User: A tryptophan in a loop of my target, a bacterial class I SAM-dependent methyltransferase, lies against a 63-residue minibinder.

The target is: MTSAHPHTSSAQEPKAFWEKRYAESLSRSRGQAGRFLQAWVSGLKPQRVLELGCSTGDDSLWLAEQGWQVSAVDISEHAVQTAQRLAQEAGLAEQIAFLNCDLTQAFPDGQFELVCALYFQSPFDFPRLQILKTAASRIVSGGHLLIVTHASAPPWATHAEPEHVFPKAEEDWQELALPESQWQLLKLSVESRLAKGPQGQEAELEDNLIFARRL

The starting binder is: MSEEEYDERFKDELKFFEKYVIRKVKKLKITDPEEIEKKYKKTLSRFSVFFDLSQDEDTRKFF

Predicted complex (target, then binder):
Amino acid sequence: MTSAHPHTSSAQEPKAFWEKRYAESLSRSRGQAGRFLQAWVSGLKPQRVLELGCSTGDDSLWLAEQGWQVSAVDISEHAVQTAQRLAQEAGLAEQIAFLNCDLTQAFPDGQFELVCALYFQSPFDFPRLQILKTAASRIVSGGHLLIVTHASAPPWATHAEPEHVFPKAEEDWQELALPESQWQLLKLSVESRLAKGPQGQEAELEDNLIFARRL
Amino acid sequence: MSEEEYDERFKDELKFFEKYVIRKVKKLKITDPEEIEKKYKKTLSRFSVFFDLSQDEDTRKFF
Repeated sequence: MTSAHPHTSSAQEPKAFWEKRYAESLSRSRGQAGRFLQAWVSGLKPQRVLELGCSTGDDSLWLAEQGWQVSAVDISEHAVQTAQRLAQEAGLAEQIAFLNCDLTQAFPDGQFELVCALYFQSPFDFPRLQILKTAASRIVSGGHLLIVTHASAPPWATHAEPEHVFPKAEEDWQELALPESQWQLLKLSVESRLAKGPQGQEAELEDNLIFARRL
Repeated sequence: MSEEEYDERFKDELKFFEKYVIRKVKKLKITDPEEIEKKYKKTLSRFSVFFDLSQDEDTRKFF
């Protein structure tokens, strides 16, 4: 075996970074699901859903409350443990399967009527679009793909380069290369929202939205 | 949080990220100083955007 386990080179820094943030409550539950998830998923028949990067579980809990059978993945064990505790407290634990998994190394089994990637992004390099392509391959006919990403930098960004390149929905959709004979693009847009910064600053931020259905 | 707390937090998290960049440069065997500087600046920009966006209460989910 050339390498049985990642040393410090493959997963240590990303995992350690996220573990620290969750342990210090910088990435903690807000007690509510995101706006795009609620807006675009409320009209779907609840069946099986895969959430990539579930964090402390706000969106997964909402999905379970709507009747979905949830598979939820995050690289942080601390995040998953917090999400599991919150699901137990809400009486929803039997509707959600949490998996502590590095999606650069493995991908959960199963097929789904919905895949959600809600701000599934990282300051670390990772094959985001390849992972999303793999996730899309697990969507059954009639199922949906929902992808939301940041599209603008906040005005409180202190060290960001002005030319920072955000994902662009059109480029992401093209690179996913999902066959048009098998996929219907229902929404591809940039959406605005009001957000608050760490010192109470208010600003309009933009997000990319991709919503598609497998025929 | 105060501006000073924000700056301290940024510096603390940057330490993890700098270790990552050093490892990636070595692993990719990048030896050209201009390529190293470009990689660092691009990576710092991505981290800075992440750090600042992670302070937004609606979008605190990252992989």

How should I read your comparisons?

Model: Every structure and outcome reflects a computed picture of the interface, not an experiment. Each mutant is compared with the incumbent, the best design so far. Substitutions are always in the binder.

User: How do Asp52Phe, Leu53Asn, Thr59Glu and Lys61Tyr alter the interaction?

Model: The predicted interaction is greatly diminished, with no reliable pose. In the incumbent, Asp52 lies against that tryptophan, target Trp156, while Leu53 and Thr59 touch target His150. Binder Lys61 forms salt bridges with target Glu51 and Asp59, which tyrosine cannot do, though the blame may be shared.

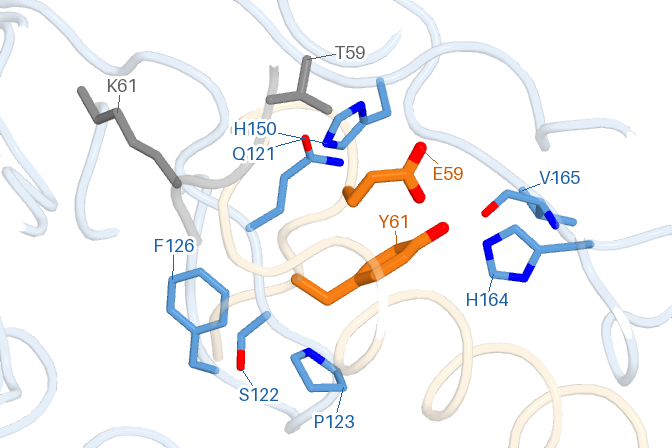
Lys61Tyr and Thr59Glu on the earlier pose near target Gln121 and His150, with old side chains gray, new ones orange and target residues blue. Only one of the repeated predictions is pictured each time, with dashes for its possible hydrogen bonds; the description keeps to bonds found in a majority of the models.

User: Does Phe10Asn with Val49Ser improve on the incumbent?

Model: No, predicted binding declines sharply, and the model cannot place the mutant confidently. Phe10 rests on target His159, and Val49 on target His164 and Phe166. Smaller polar side chains probably cover these rings poorly.

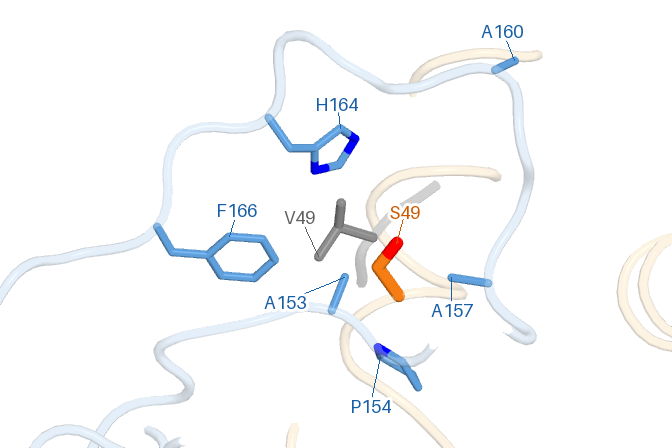
Val49Ser near target His164 and Phe166.

User: Classify the effect of Tyr6Ile, Asp58Ile and Lys61Asn on binding.

Model: Greatly decreased, in the prediction, and the pose is uncertain. In the incumbent, Tyr6 touches target Pro198, and Asp58 only grazes the target. Lys61 again gives up its positive charge, a possible cause, though not an isolated one.

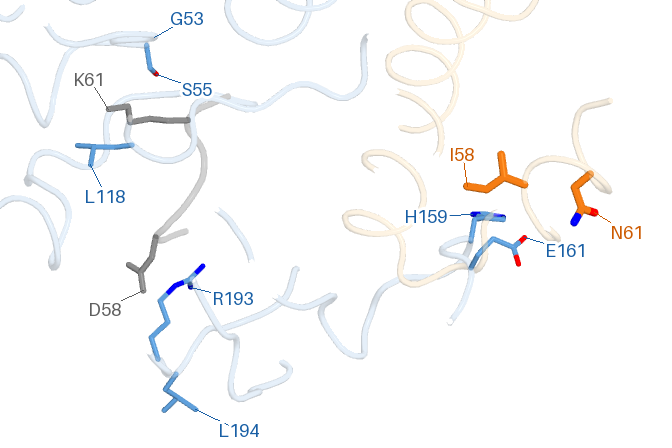
Lys61Asn and Asp58Ile on the earlier pose, near target Ser55 and Arg193.

User: Is binding lost with Phe17Glu, Ser48His and Thr59Ser?

Model: Yes, predicted binding declines, and no dependable pose emerges. Binder Phe17 sits on target Pro123 and Phe124, a nonpolar patch likely to suit glutamate badly. Ser48 adjoins target His159, and Thr59 hydrogen-bonds to target Arg193, so those changes may also matter.

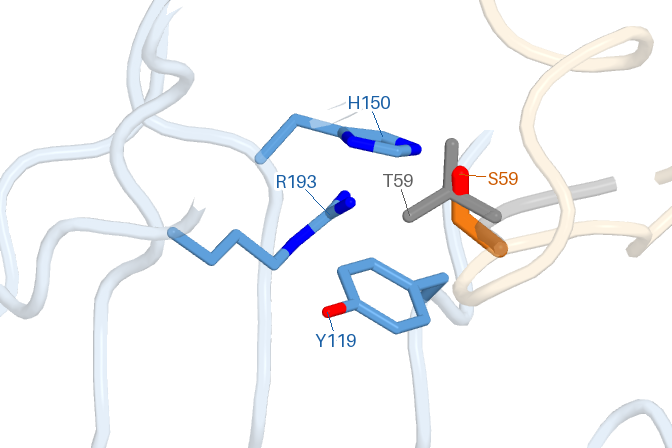
Thr59Ser near target Tyr119, His150 and Arg193.

User: How would Arg9Gln, Asp12Glu, Phe16Tyr and Phe63Tyr change the interaction?

Model: They are predicted to strengthen it, and this mutant becomes the incumbent. Tyr63 stays among target Ile75, Phe120 and Phe126, adding hydrogen bonds to target Asp102 and the Leu103 backbone. Gln9 keeps contact with target Leu26, and Tyr16 with target Ala16 and Phe17, while position 12 loses its salt bridge to target Lys20. The hydroxyl of Tyr63 may help, but all four changes come together.

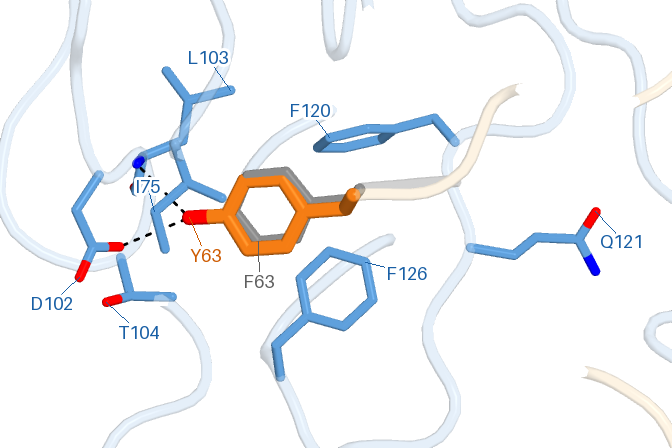
Phe63Tyr near target Asp102, Leu103 and Phe126.

User: After Glu13Trp and Arg60Tyr, does binding go down?

Model: Yes, it goes down in the model. Binder Trp13 still touches target Phe17 and Arg21 but cannot make glutamate's salt bridge to Arg21. Tyr60 lies against target Arg30 and Asp58, without the old backbone hydrogen bond to target Ser55. The lost polar links may outweigh the new packing.

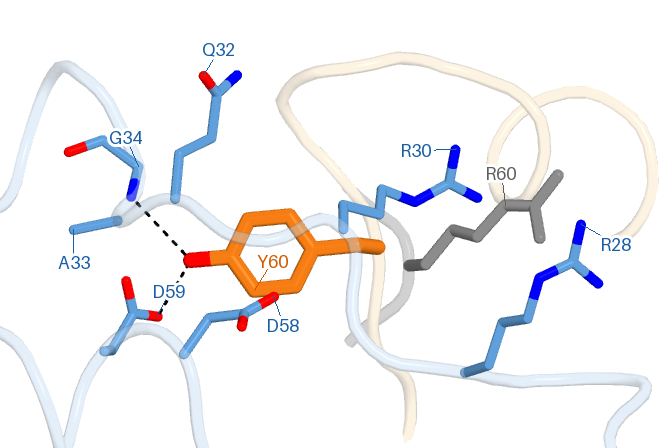
Arg60Tyr near target Arg30 and Asp58.

User: What do Glu13His, Arg23His, Phe51Leu and Asp56Arg do to the interaction?

Model: The modelled interaction is diminished, and its geometry is unclear. Arg23 and Phe51 hardly reach the target in the incumbent, whereas binder Glu13 and Asp56 pair with target Arg21 and Arg193. Removing both acids, and putting a positive charge near Arg193, is the likelier cause.

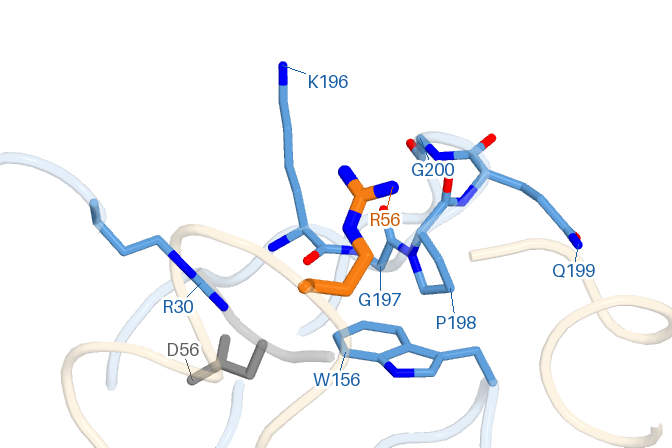
Asp56Arg on the earlier pose, near target Trp156 and Lys196.

User: Does the version with Phe10Pro, Phe17Met, Arg46Lys and Leu53Tyr bind better than the incumbent?

Model: No, predicted binding falls steeply, with no trustworthy pose. Proline may disrupt the first helix. Lysine keeps the charge of Arg46 but may not reproduce its bonds to target Asp125 and the Pro123 backbone. Tyrosine could crowd the place Leu53 fills among target His150, Pro154 and Phe166.

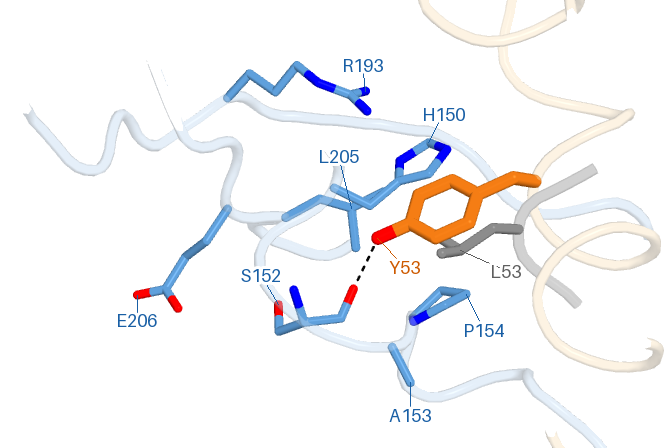
Leu53Tyr near target His150 and Pro154.

User: Do Phe17Ile, Val49Ile and Phe62Thr leave binding increased, decreased or unchanged?

Model: About unchanged, by prediction, so the incumbent stays. Ile17 still meets target Pro123 and Phe124, and Ile49 still meets target His164 and Phe166, suggesting that these similar nonpolar groups can serve. Thr62 gives up the ring's contacts with target Trp18, Gln121 and His150 at no evident net cost.

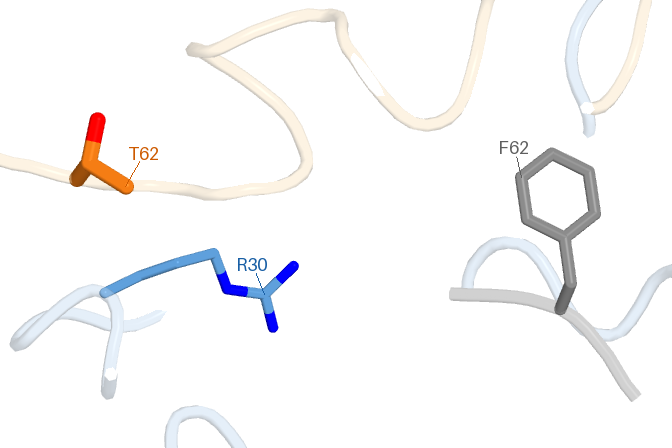
Phe62Thr near target Arg30, with the old binder laid onto the new pose.

User: Is binding lost with Ser2Gly, Glu13Lys, Arg23Lys and Glu57Val?

Model: Yes, computed binding declines, and the pose shifts. Binder Lys13 pairs with target Glu24 instead of Arg21, and Lys23 gains a salt bridge to target Glu13. Val57 loses a backbone hydrogen bond to target Arg30, while position 2 stays peripheral. New salt bridges apparently need not compensate for the links they replace.

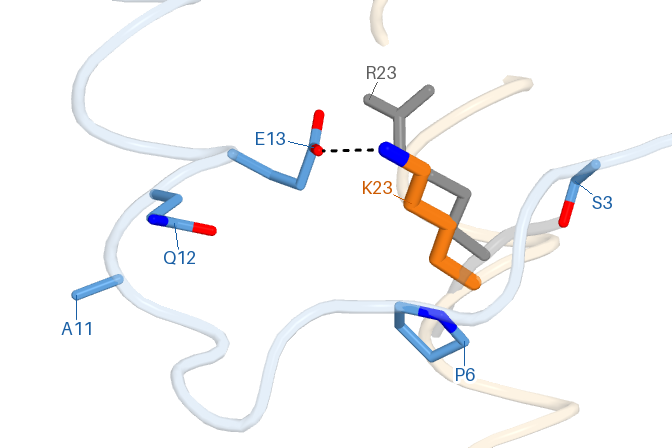
Arg23Lys near target Ala11 and Glu13.

User: How would Met1Leu and Ser45Thr change the interaction?

Model: They likely wouldn't change it, according to the model, and neither is kept. Position 1 only brushes target Pro198 and Gln199 either way. Thr45 trades contact with target Glu161 for His164, seemingly an even exchange.

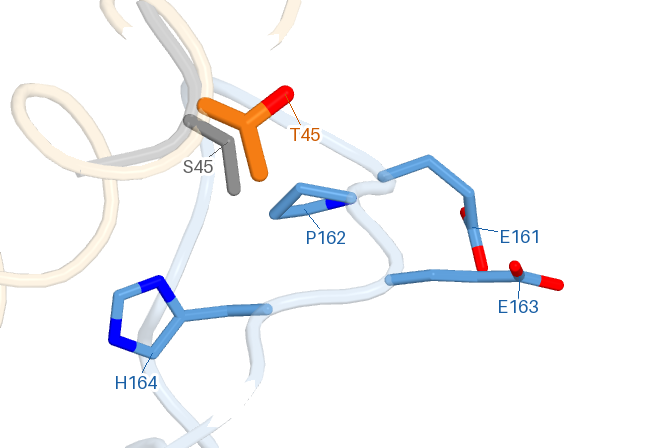
Ser45Thr near target Glu161 and His164.

User: Does binding drop after Phe10Asp, Tyr16Glu, Tyr20Trp and Phe50Leu?

Model: Yes, it is predicted to drop a long way, with no settled pose. Acids replace the rings that meet target His159 and Phe17, probably sacrificing packing. Tyr20, against target Phe124, and Phe50, among target Phe17, Trp18, Arg21 and Pro123, change too, so no single cause stands out.

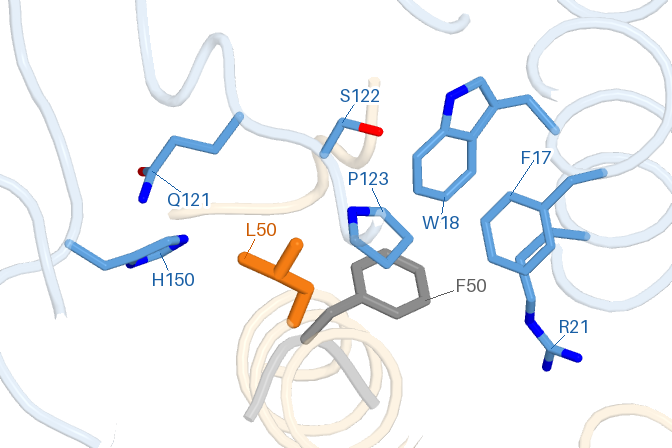
Phe50Leu near target Trp18, Arg21 and Pro123.

User: State how Ser45Asn, Phe51Lys and Phe62Thr alter the interaction.

Model: The predicted interaction is enhanced, making this the incumbent. The pose shifts: Asn45 hydrogen-bonds to the backbone of target Glu161, and Thr62 settles against target Arg21 and Tyr22. Lys51 comes close to Arg21, a like charge that hardly explains a gain. Phe62Thr also appears in an earlier neutral mutant, so the benefit may depend on the combination.

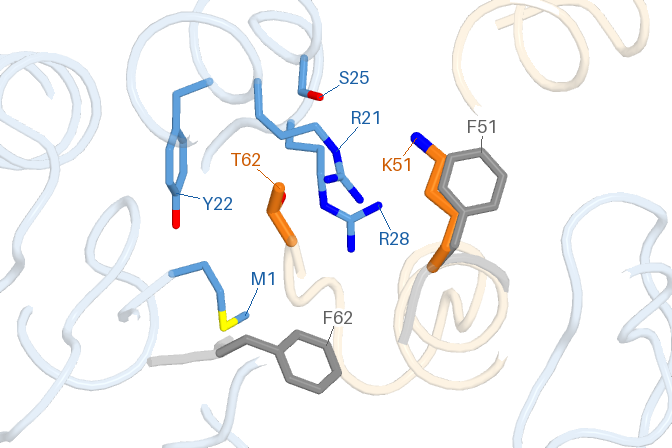
Phe62Thr and Phe51Lys near target Arg21 and Tyr22, with the old binder laid onto the new pose.

User: Do Arg46Lys, Thr59Arg and Tyr63Val improve binding over the incumbent?

Model: No, modelled binding declines heavily, and the placement is unreliable. In the incumbent's shifted pose, Tyr63 lies against target Gln121 and hydrogen-bonds to His150, which valine's side chain cannot do. Arginine adds bulk and charge where Thr59 touches target Tyr119, and Arg46 is again replaced. Any of these could contribute.

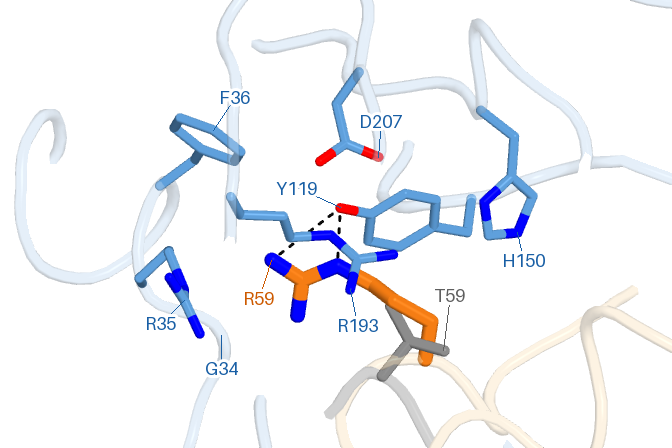
Thr59Arg near target Arg35, Tyr119 and Arg193.

User: Classify the effect of Phe17Leu, Leu28Glu, Phe50Leu and Arg60Lys.

Model: Predicted binding is greatly decreased. Binder Leu17 keeps target Phe124 but loses target Phe17 and Pro123. Lys60 abandons arginine's contacts with target Arg28, Ser29 and Gly31. Leu50 still meets target Gln121 and Pro123, and position 28 has no lasting contact either way, so the losses at 17 and 60 look more responsible.

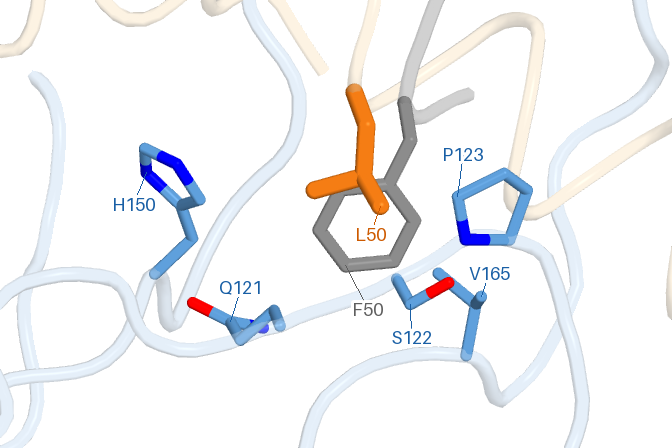
Phe50Leu near target Gln121, Ser122 and Pro123.

User: Is binding lost with Tyr40Lys and Phe50Leu?

Model: No, the prediction shows a large gain, and this mutant becomes the incumbent. Leu50 touches target Ser122 and Pro123, where phenylalanine touches Gln121 and Pro123. Nearby, binder Asn45 and Arg46 gain contact with target His164. Position 40 makes no steady contact before or after. Leucine may let the second helix settle differently, but it also occurs in two much poorer mutants, so the contacts cannot apportion the credit.

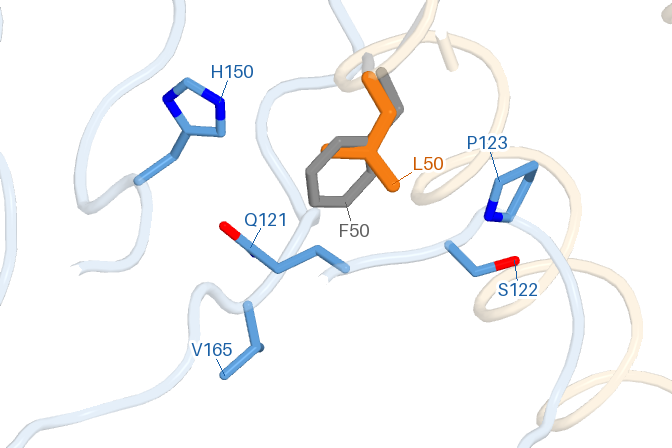
Phe50Leu near target Ser122, Pro123 and His150.

User: How would Phe10Ile and Tyr16Leu change the interaction?

Model: They are expected to weaken it greatly. Ile10 still touches target His159. Leu16 keeps target Phe17 but loses Phe124 and tyrosine's hydrogen bond to target Glu13. The salt bridge from binder Glu13 to target Arg21 also goes, suggesting that one or both rings help seat the first helix.

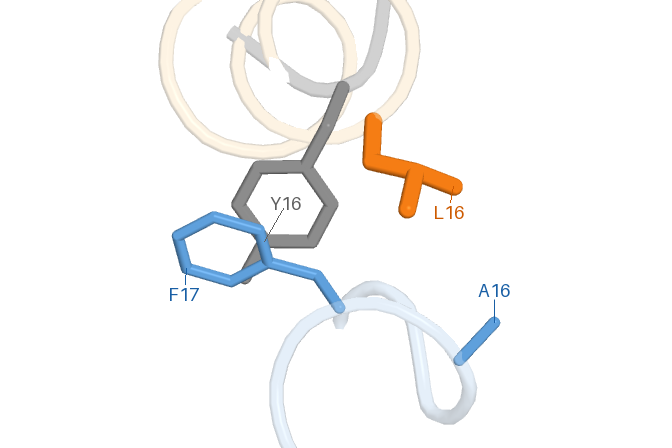
Tyr16Leu near target Ala16 and Phe17, with the old binder laid onto the new pose.

User: After Phe17Trp, Tyr20Phe and Lys27Ser, does binding go down?

Model: Yes, predicted binding goes far down. Binder Trp17 retains target Phe17 but leaves Pro123 and Phe124, perhaps because it is too bulky. Phe20 lacks the hydroxyl to bond with the backbone of target Asp125, and Ser27 loses lysine's hydrogen bond to target Ser10.

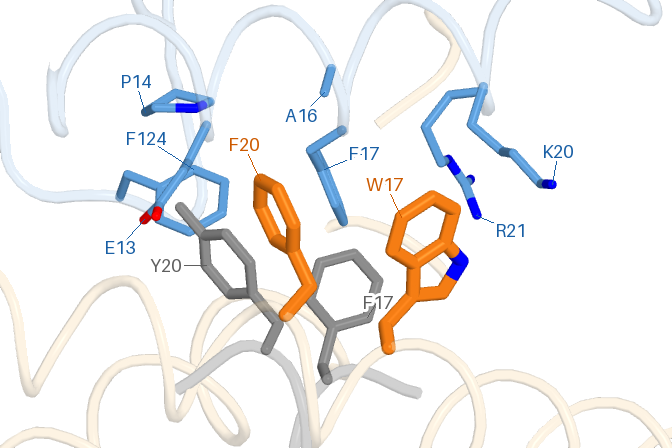
Tyr20Phe and Phe17Trp near target Glu13, Phe17 and Phe124, with the old binder laid onto the new pose.

User: Which design is best overall?

Model: The one carrying Arg9Gln, Asp12Glu, Phe16Tyr, Tyr40Lys, Ser45Asn, Phe50Leu, Phe51Lys, Phe62Thr and Phe63Tyr. It has a confidently modelled interface and is predicted to bind far better than the start.

Its sequence is: MSEEEYDEQFKEELKYFEKYVIRKVKKLKITDPEEIEKKKKKTLNRFSVLKDLSQDEDTRKTY

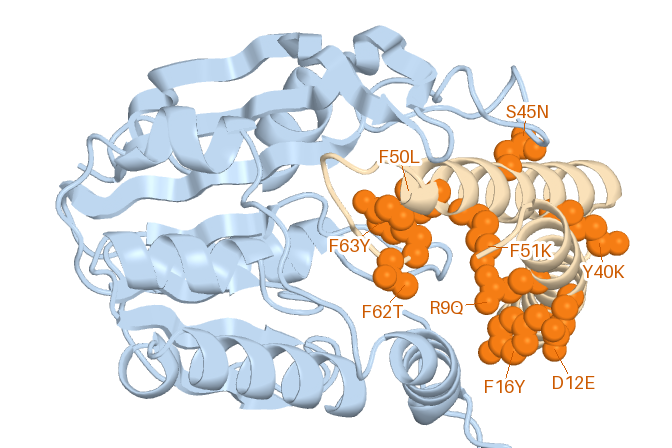
The final complex, target pale blue and binder pale orange, with side chains that differ from the start as orange spheres.

User: What does this target want from a binder?

Model: The predictions favor nonpolar coverage of target Phe17, Pro123 and Phe124 by binder Tyr16, Phe17 and Tyr20, with both tyrosines also making hydrogen bonds. Isoleucine at 17 is tolerated in one combination. They favor Phe10 against target His159, valine or isoleucine at 49 against target His164 and Phe166, Leu50 beside target Pro123, and Leu53 against target His150 and Pro154.

Around this packing, they favor matched charges: binder Glu13 with target Arg21, Arg46 with target Asp125, and Asp56 and Asp58 with target Arg193. In the tail, they favor Arg60 along target Arg28 to Gly31, Lys61 bonding to the backbone of target Gly53 and Leu118, and Tyr63 bonding to target His150.

They disfavor acids in place of the first helix's rings, small polar residues at 49 and 53, removing the acid at 13 or the lysine at 61, and swapping Arg46 or Arg60 for lysine. Every mutant changes several positions, so these preferences are inferences from combinations.